Engineer: The target is a bacterial EfeO-type cupredoxin-like domain-containing protein.

Target sequence: MREQTTHKVRVISRSCRNIVVPGYLILNRGDSVEFKTVNNKDATILIPHGNLFGEDNRVFDLDEKNQWTQTLTVSNIEAGVYPYAVYCKESNDFAEGNSPPTMIIDE

Starting minibinder sequence: SIYSKKEIAKMLFKGAKKYDVEFEKASKKAKKYTKEEVDFIKEQYIIARKQLTEYANKGRMKIAAGNARELLRLVQILIN

Modelled complex:
């Protein structure tokens, strides 16, 4: 039996630079991802190309209401490359990833 | 492609060995990030490094190359 994995994704904010780590994340269907901002900075995750974590989770916030943490499960989506964006509210800018932040759904 | 999968894997492993050395150096000198942040970045480096080897051995060179790019990125994050 394959065990499902919970992956960690962190948004690390600095005054001049915001980064997403990891910026390249390989996922299997049914895995979960824990998104969290470090230092309790508000961010918005935007997933424009498909329902990676379900249709209701194409855009979601990390803020005080959810303790800057959101854990979501990978849907039964097609294998592929899914770039996404992280908006950092305080700096009014997007975080860097692997040109851009990217999730890979393996076959 | 003019390179075989074996040749590509050799290139990726050579690059990864270089990144391993640079990552160790950068992680010891990193001053812009907290210990907790550096520790998390180290954890993610280890994961990406393992995946590079795994996917290269499976012949999945595009995925392995993505892992190699992430290794370099994590080195650059700690340097800058």
């Amino acid at each position: 039996m394959r065990e499902q994995t919970t992956h960690k994704v962190r948004v690390i904010s600095r005054s001049c630079r915001n980064i997403v780590v990891p910026g390249y994340l390989i996922l299997n269907r049914g895995d979960s991802v824990e998104f969290k901002t470090v230092n309790n900075k508000d961010a918005t995750i935007l997933i424009p190309h498909g329902n990676l974590f379900g249709e209701d989770n194409r855009v979601f916030d990390l803020d005080e209401k959810n303790q800057w943490t959101q854990t979501l499960t990978v849907s039964n989506i097609e294998a592929g490359v899914y770039p996404y964006a992280v908006y950092c509210k305080e700096s009014n800018d997007f975080a860097e990833g692997n040109s851009p932040p990217t999730m890979i759904i393996d076959e | 492609s003019i390179y075989s999968k074996k040749e590509i894997a050799k290139m990726l492993f050579k690059g990864a060995k270089k990144y391993d050395v640079e990552f160790e150096k950068a992680s010891k000198k990193a001053k812009k990030y907290t210990k907790e942040e550096v520790d998390f970045i180290k954890e993610q480096y280890i994961i990406a490094r393992k995946q590079l080897t795994e996917y290269a051995n499976k012949g999945r060179m595009k995925i392995a190359a993505g892992n190699a790019r992430e290794l370099l990125r994590l080195v650059q994050i700690l340097i800058n």

Analyst: All the structures and outcomes here are computed predictions, and none has been tested experimentally.

Engineer: Is the candidate with binder replacements K32E and Q44L worth pursuing for binding?

Analyst: No, it's predicted to bind worse, so the starting design remains the reference. In the loop, E32 keeps lysine's backbone hydrogen bond to target R14 and adds a bond to target S15. On helix 2, L44 lies against target V21 and P22, as glutamine does. Binder E37 loses touch with target V38, but the contacts don't clearly explain the decline.

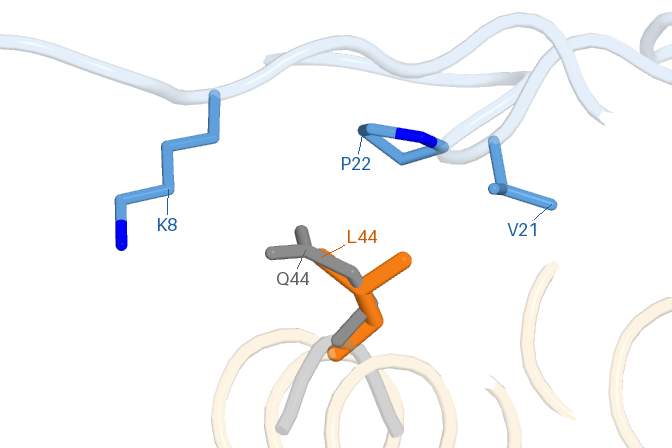
Q44L beside target K8, V21 and P22, with the old side chain gray, the new one orange and target residues blue. Throughout, dashed lines are the polar contacts of just the one model drawn; only those that persist from model to model count as bonds in the text.

Engineer: Give me a call on E70R: keep, cut, or indifferent?

Analyst: Cut; predicted binding worsens sharply. On helix 3, glutamate rests against target P22, G23 and Y24, hydrogen bonding to the G23 backbone and to N98. Arginine retains only the P22 contact, and binder I63 and N67 lose hold of target Y24. A long, positive side chain probably suits this spot poorly.

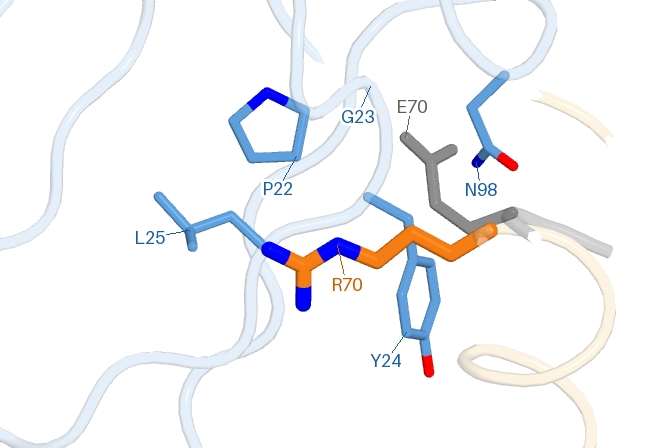
E70R with target P22, G23, Y24, L25 and N98.

Engineer: Is the E70Q candidate predicted to be the better binder here?

Analyst: No, predicted worse. Glutamine is about glutamate's size and still meets target P22 and Y24, but the hydrogen bonds to target G23 and N98 disappear. That suggests the carboxylate, a strong hydrogen bond acceptor, supplies something a neutral amide doesn't.

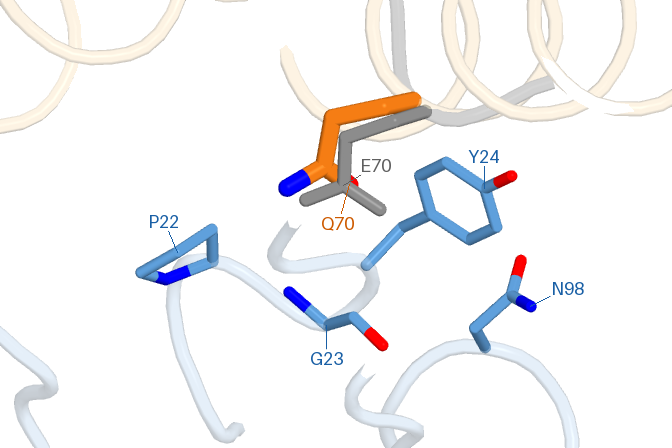
E70Q with target P22, G23, Y24 and N98.

Engineer: Is K32R with I41N worth pursuing?

Analyst: No, the prediction is weaker binding. R32 gives up the backbone hydrogen bond to target R14. On helix 2, isoleucine only grazes target V21, and asparagine only grazes I12 and V21. Binder Y33 and E37 also lose contact with target I19 and I12, respectively. Placing a polar residue by these hydrophobic ones may hurt, though either replacement could be responsible.

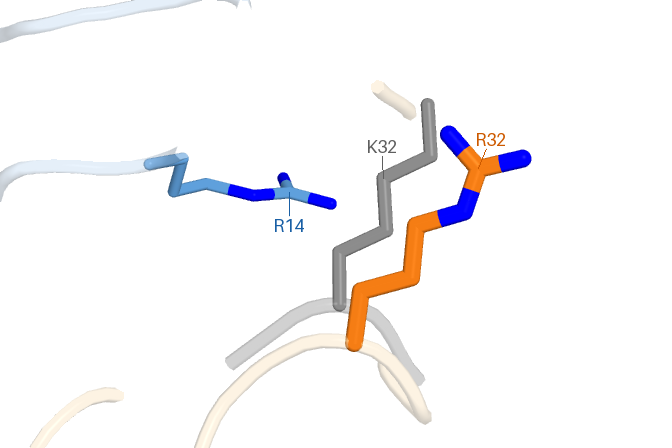
K32R next to target R14.

Engineer: What's your call on Y33M plus E37Y?

Analyst: Cut; modelled binding worsens. The loop's Y33 covers target I12, R14 and I19, whereas methionine just brushes R14. On helix 2, E37 touches target I12 and V38 and forms a salt bridge with R14. Tyrosine there contacts I12 and R14 but cannot pair charges. Losing the ring at 33, the acid at 37, or both could explain it.

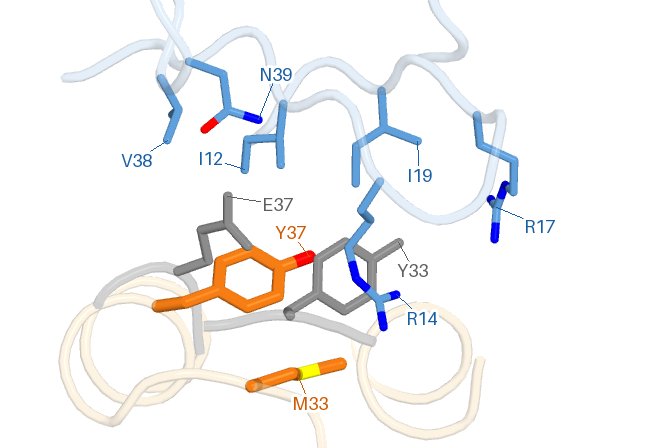
E37Y and Y33M with target I12, R14, R17, I19, V38 and N39.

Engineer: Is I63V with E70G predicted to be the better binder?

Analyst: No, predicted far worse. On helix 3, V63 still touches target I26 but lacks isoleucine's backbone hydrogen bond to target Y24. G70 has no side chain to make glutamate's bonds and hardly reaches Y24. Binder R69 and R73 lose their bonds to target N98 and V20, respectively. Glycine also tends to destabilize helices, which may compound the damage.

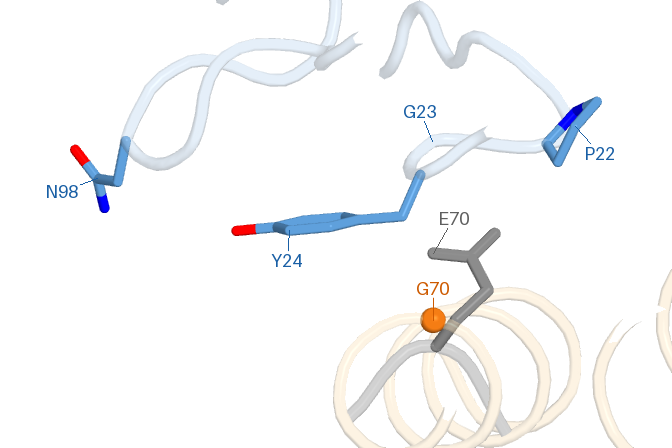
E70G with target P22, G23, Y24 and N98.

Engineer: Is the K32Q and E70F candidate worth pursuing for binding?

Analyst: No, it's expected to bind worse. Q32 drops the backbone bond to target R14. F70 lies against target P22 and Y24, but its ring cannot reproduce glutamate's hydrogen bonds, and binder R73 loses its bonds to the target backbone at V20 and E96. Hydrophobic contact seems a poor substitute for that polar network, although K32Q may share the blame.

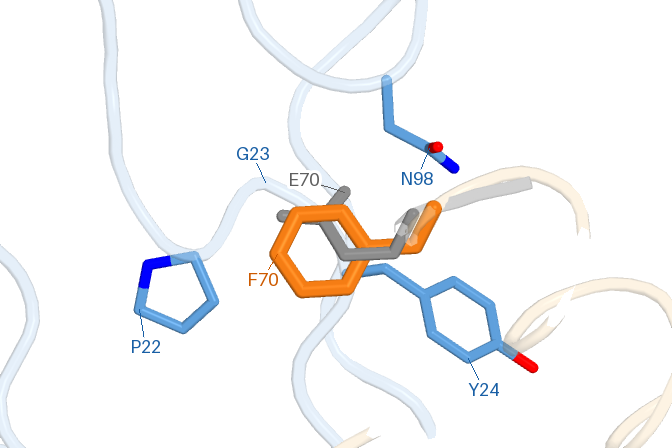
E70F with target P22, G23, Y24 and N98.

Engineer: Keep, cut, or indifferent on R69M?

Analyst: Cut; computed binding worsens. This helix 3 arginine hydrogen bonds to target N98, which methionine only skims. Binder R73 also loses its bond to the backbone of target E96. With just one replacement involved, it's reasonable to infer that a polar partner for N98 helps here.

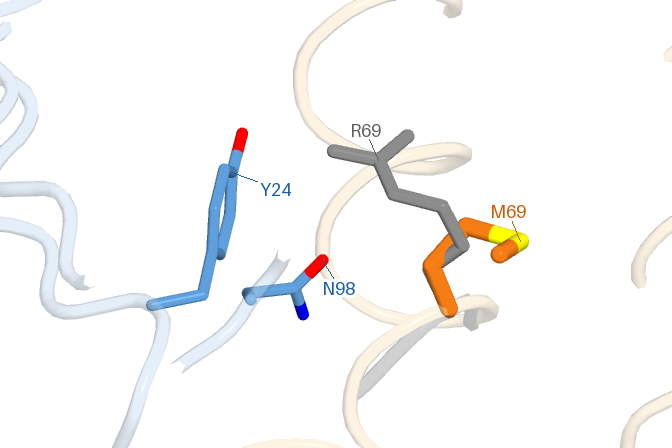
R69M near target Y24 and N98.

Engineer: Is Y33W predicted to be the better binder?

Analyst: No, predicted comparable, so the reference stays. Tryptophan covers target I12, R14 and I19 just as tyrosine does, while binder E37 slips off target V38. Either aromatic ring appears able to span this patch, with no evident reward for the larger one.

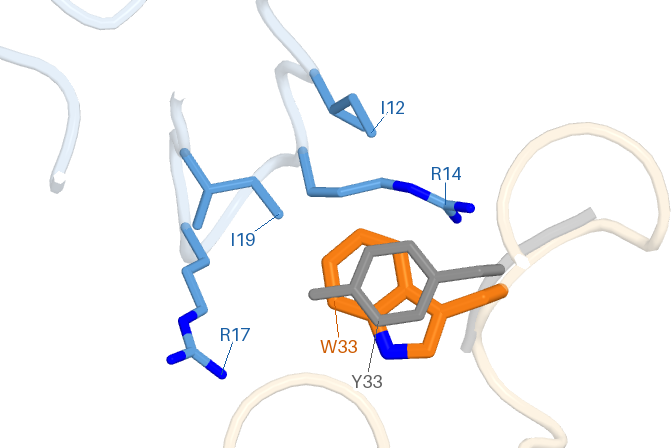
Y33W with target I12, R14, R17 and I19.

Engineer: Is E43Q worth pursuing?

Analyst: Not for binding; the prediction is essentially unchanged. Neither glutamate nor glutamine at this helix 2 position makes lasting contact with the target, which probably explains why the charge matters little. Binder E70 loses contact with target P22 at no apparent cost.

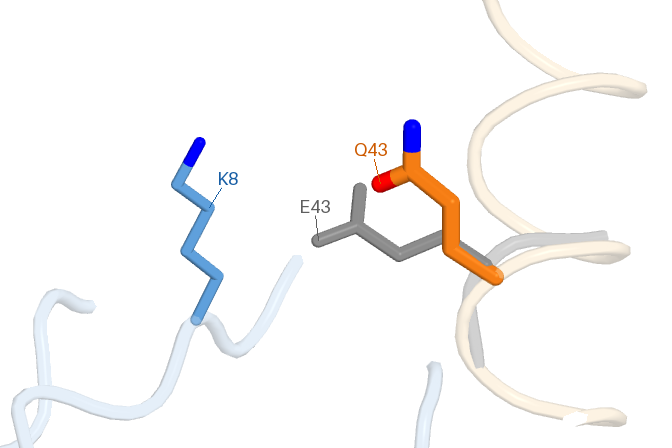
E43Q with target K8.

Engineer: Give me a call on I63V together with R73H.

Analyst: Cut; predicted binding declines. V63 again keeps target I26 and loses the backbone bond to Y24. On helix 3, R73 hydrogen bonds to the target backbone at V20, E96 and G97. Histidine still touches G97 but keeps only the V20 bond. Arginine's reach and multiple donors may suit this site better, but the two replacements can't be separated.

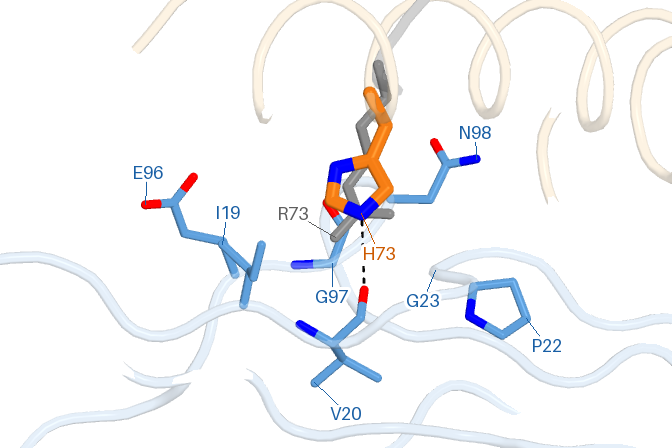
R73H with target I19, V20, P22, G23, E96, G97 and N98.

Engineer: Is the I77W candidate predicted to bind better?

Analyst: No, predicted about the same. Late in helix 3, isoleucine touches target I19, and tryptophan extends that to R14 and R17. Meanwhile, binder Y33 loses target I12 and I19. The big ring seems to redistribute contact around this patch without a net gain.

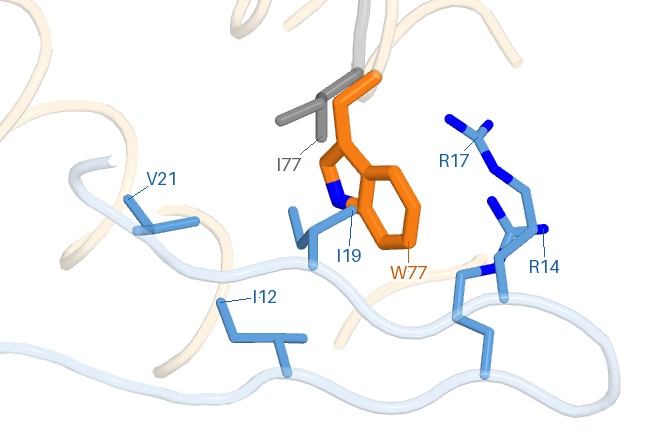
I77W with target I12, R14, R17, I19 and V21.

Engineer: Is G66M with N67Y worth pursuing for binding?

Analyst: No, it's modelled as binding worse. Both sit on helix 3. Glycine scarcely meets the target, while M66 reaches target Y24 and I104. Y67 trades asparagine's contact with target Y24 for I26. Binder Y55 loses target I26 and binder Q44 loses target P22, so the added bulk may be displacing existing contacts.

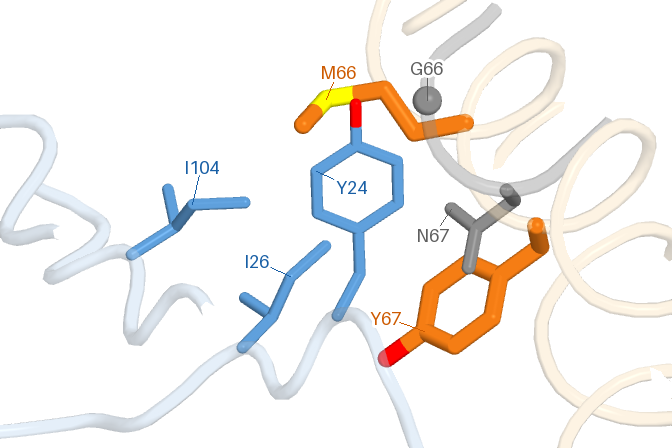
G66M and N67Y with target Y24, I26 and I104.

Engineer: What about I47K: keep, cut, or indifferent?

Analyst: Keep; predicted binding improves, and this candidate becomes the reference. Isoleucine at this helix 2 position has no persistent target contact, whereas lysine hydrogen bonds to target H7. Its length and terminal amine probably let it reach a new partner. The gain comes despite binder I63 losing its bond to target Y24 and binder R73 its bond to target E96.

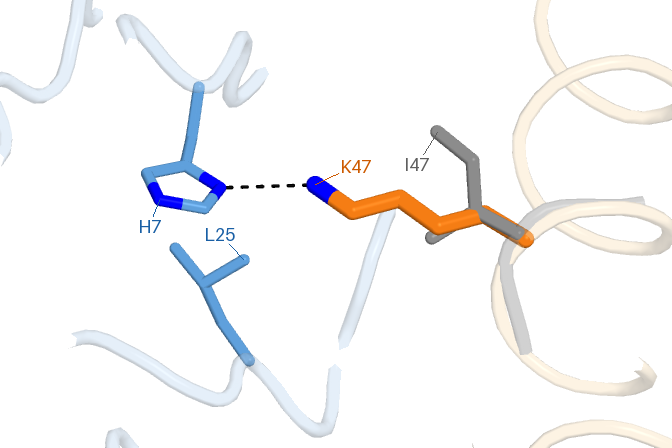
I47K with target H7 and L25.

Engineer: Is adding G15A and N67L predicted to give the better binder?

Analyst: Yes, predicted better, so both join I47K in the reference. Asparagine at 67 touches target Y24, while leucine meets both Y24 and I26, a plausible hydrophobic match, though binder Q51 loses I26. Position 15 stays off the interface, but alanine could steady helix 1 better than glycine. Neither replacement can be given sole credit.

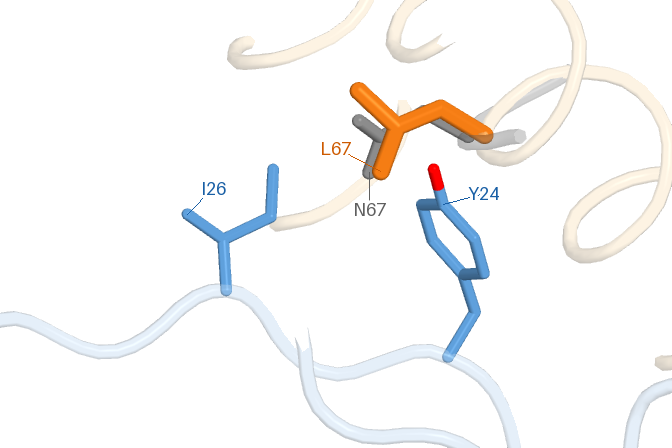
N67L with target Y24 and I26.

Engineer: Is E37R with I77R worth pursuing?

Analyst: No, it's predicted to bind far worse. R37 keeps target I12 and V38 but forfeits the salt bridge to target R14. R77 retains target I19 and gains a salt bridge with E96, yet brings positive charge close to R14. So does binder K32, which loses its backbone bond there. Repulsion around R14 is a likely cause.

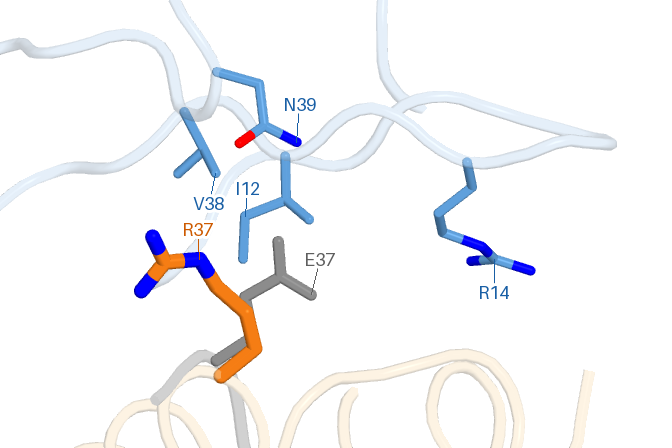
E37R with target I12, R14, V38 and N39.

Engineer: Your call on E37D plus I77V?

Analyst: Indifferent; predicted binding is flat, and the reference stands. The shorter D37 loses target V38 but preserves the I12 contact and the R14 salt bridge. V77 still touches target I19, and binder K32 loses its bond to target R14. Smaller side chains seem tolerated here when the acidic and hydrophobic roles are preserved.

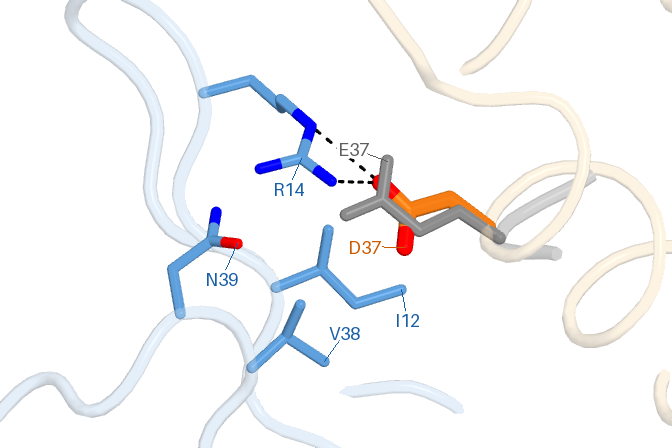
E37D with target I12, R14, V38 and N39.

Engineer: Is I41Y with E70D predicted to be the better binder?

Analyst: No, predicted far worse. In this reference, I41 rests on target V21, and tyrosine adds target I12. D70 keeps the hydrogen bonds to target G23 and N98 and adds one to the Y24 backbone, so those contacts don't explain the drop. Binder Y33 loses target I12 and I19, and binder E37 loses I12. Y41 might be crowding them out, or the shorter acid might shift the binder.

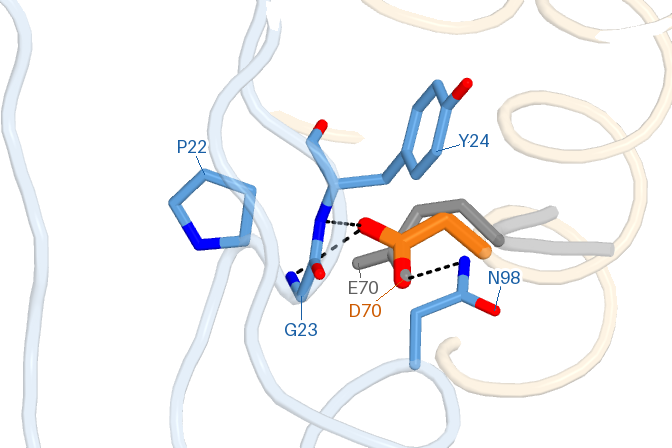
E70D with target P22, G23, Y24 and N98.

Engineer: Is the I63E and E70R candidate worth pursuing for binding?

Analyst: No, predicted binding is far worse. The bound arrangement is too uncertain to assign new contacts. In the reference, I63 lies against target I26 and I104, an unpromising place for a charge, and E70 bonds to target G23 and N98. E70R alone already fares badly in the starting design, so I63E's share is unknown.

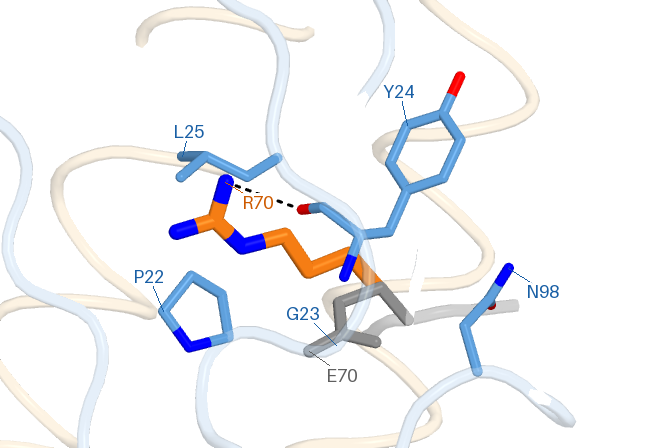
E70R with target P22, G23, Y24, L25 and N98.

Engineer: Which design comes out best overall?

Analyst: The one carrying G15A, I47K and N67L. It's predicted to bind far better than the start, and its modelled interface is confident.

Final sequence: SIYSKKEIAKMLFKAAKKYDVEFEKASKKAKKYTKEEVDFIKEQYIKARKQLTEYANKGRMKIAAGLARELLRLVQILIN

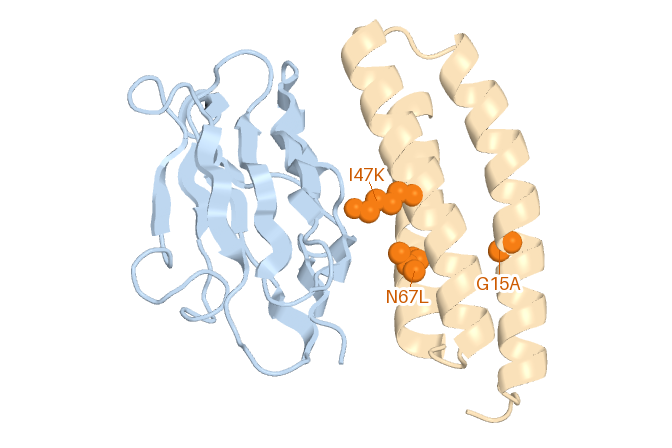
The whole final complex, with the target pale blue, the binder pale orange and side chains that differ from the start as orange spheres.

Engineer: What does this target want from a binder?

Analyst: The predictions favor glutamate at binder position 70, accepting hydrogen bonds from target G23 and N98. Every candidate that replaces it is predicted to bind worse, even the one with aspartate, though several carry a second replacement. Beside it, they favor arginines at 69 and 73, bonding to target N98 and the V20 backbone.

Around target I12, R14 and I19, they favor an aromatic ring at binder 33, an acid at 37 and a hydrophobic residue at 77, where size seems flexible. Lysine at binder 47 reaches target H7, while isoleucine at 63 and leucine at 67 together cover target Y24, I26 and I104. The leucine's predicted benefit is seen only alongside alanine at 15.

Binder F40 lies across target K8, R10 and V21, and binder Y55 and R60 hold target D106, but no candidate tests those positions. The predictions argue against extra positive charge near target R14, against stripping polar partners from target N98, and against bulky replacements at binder 41, or at 66 and 67, that gain contacts while their neighbors lose them.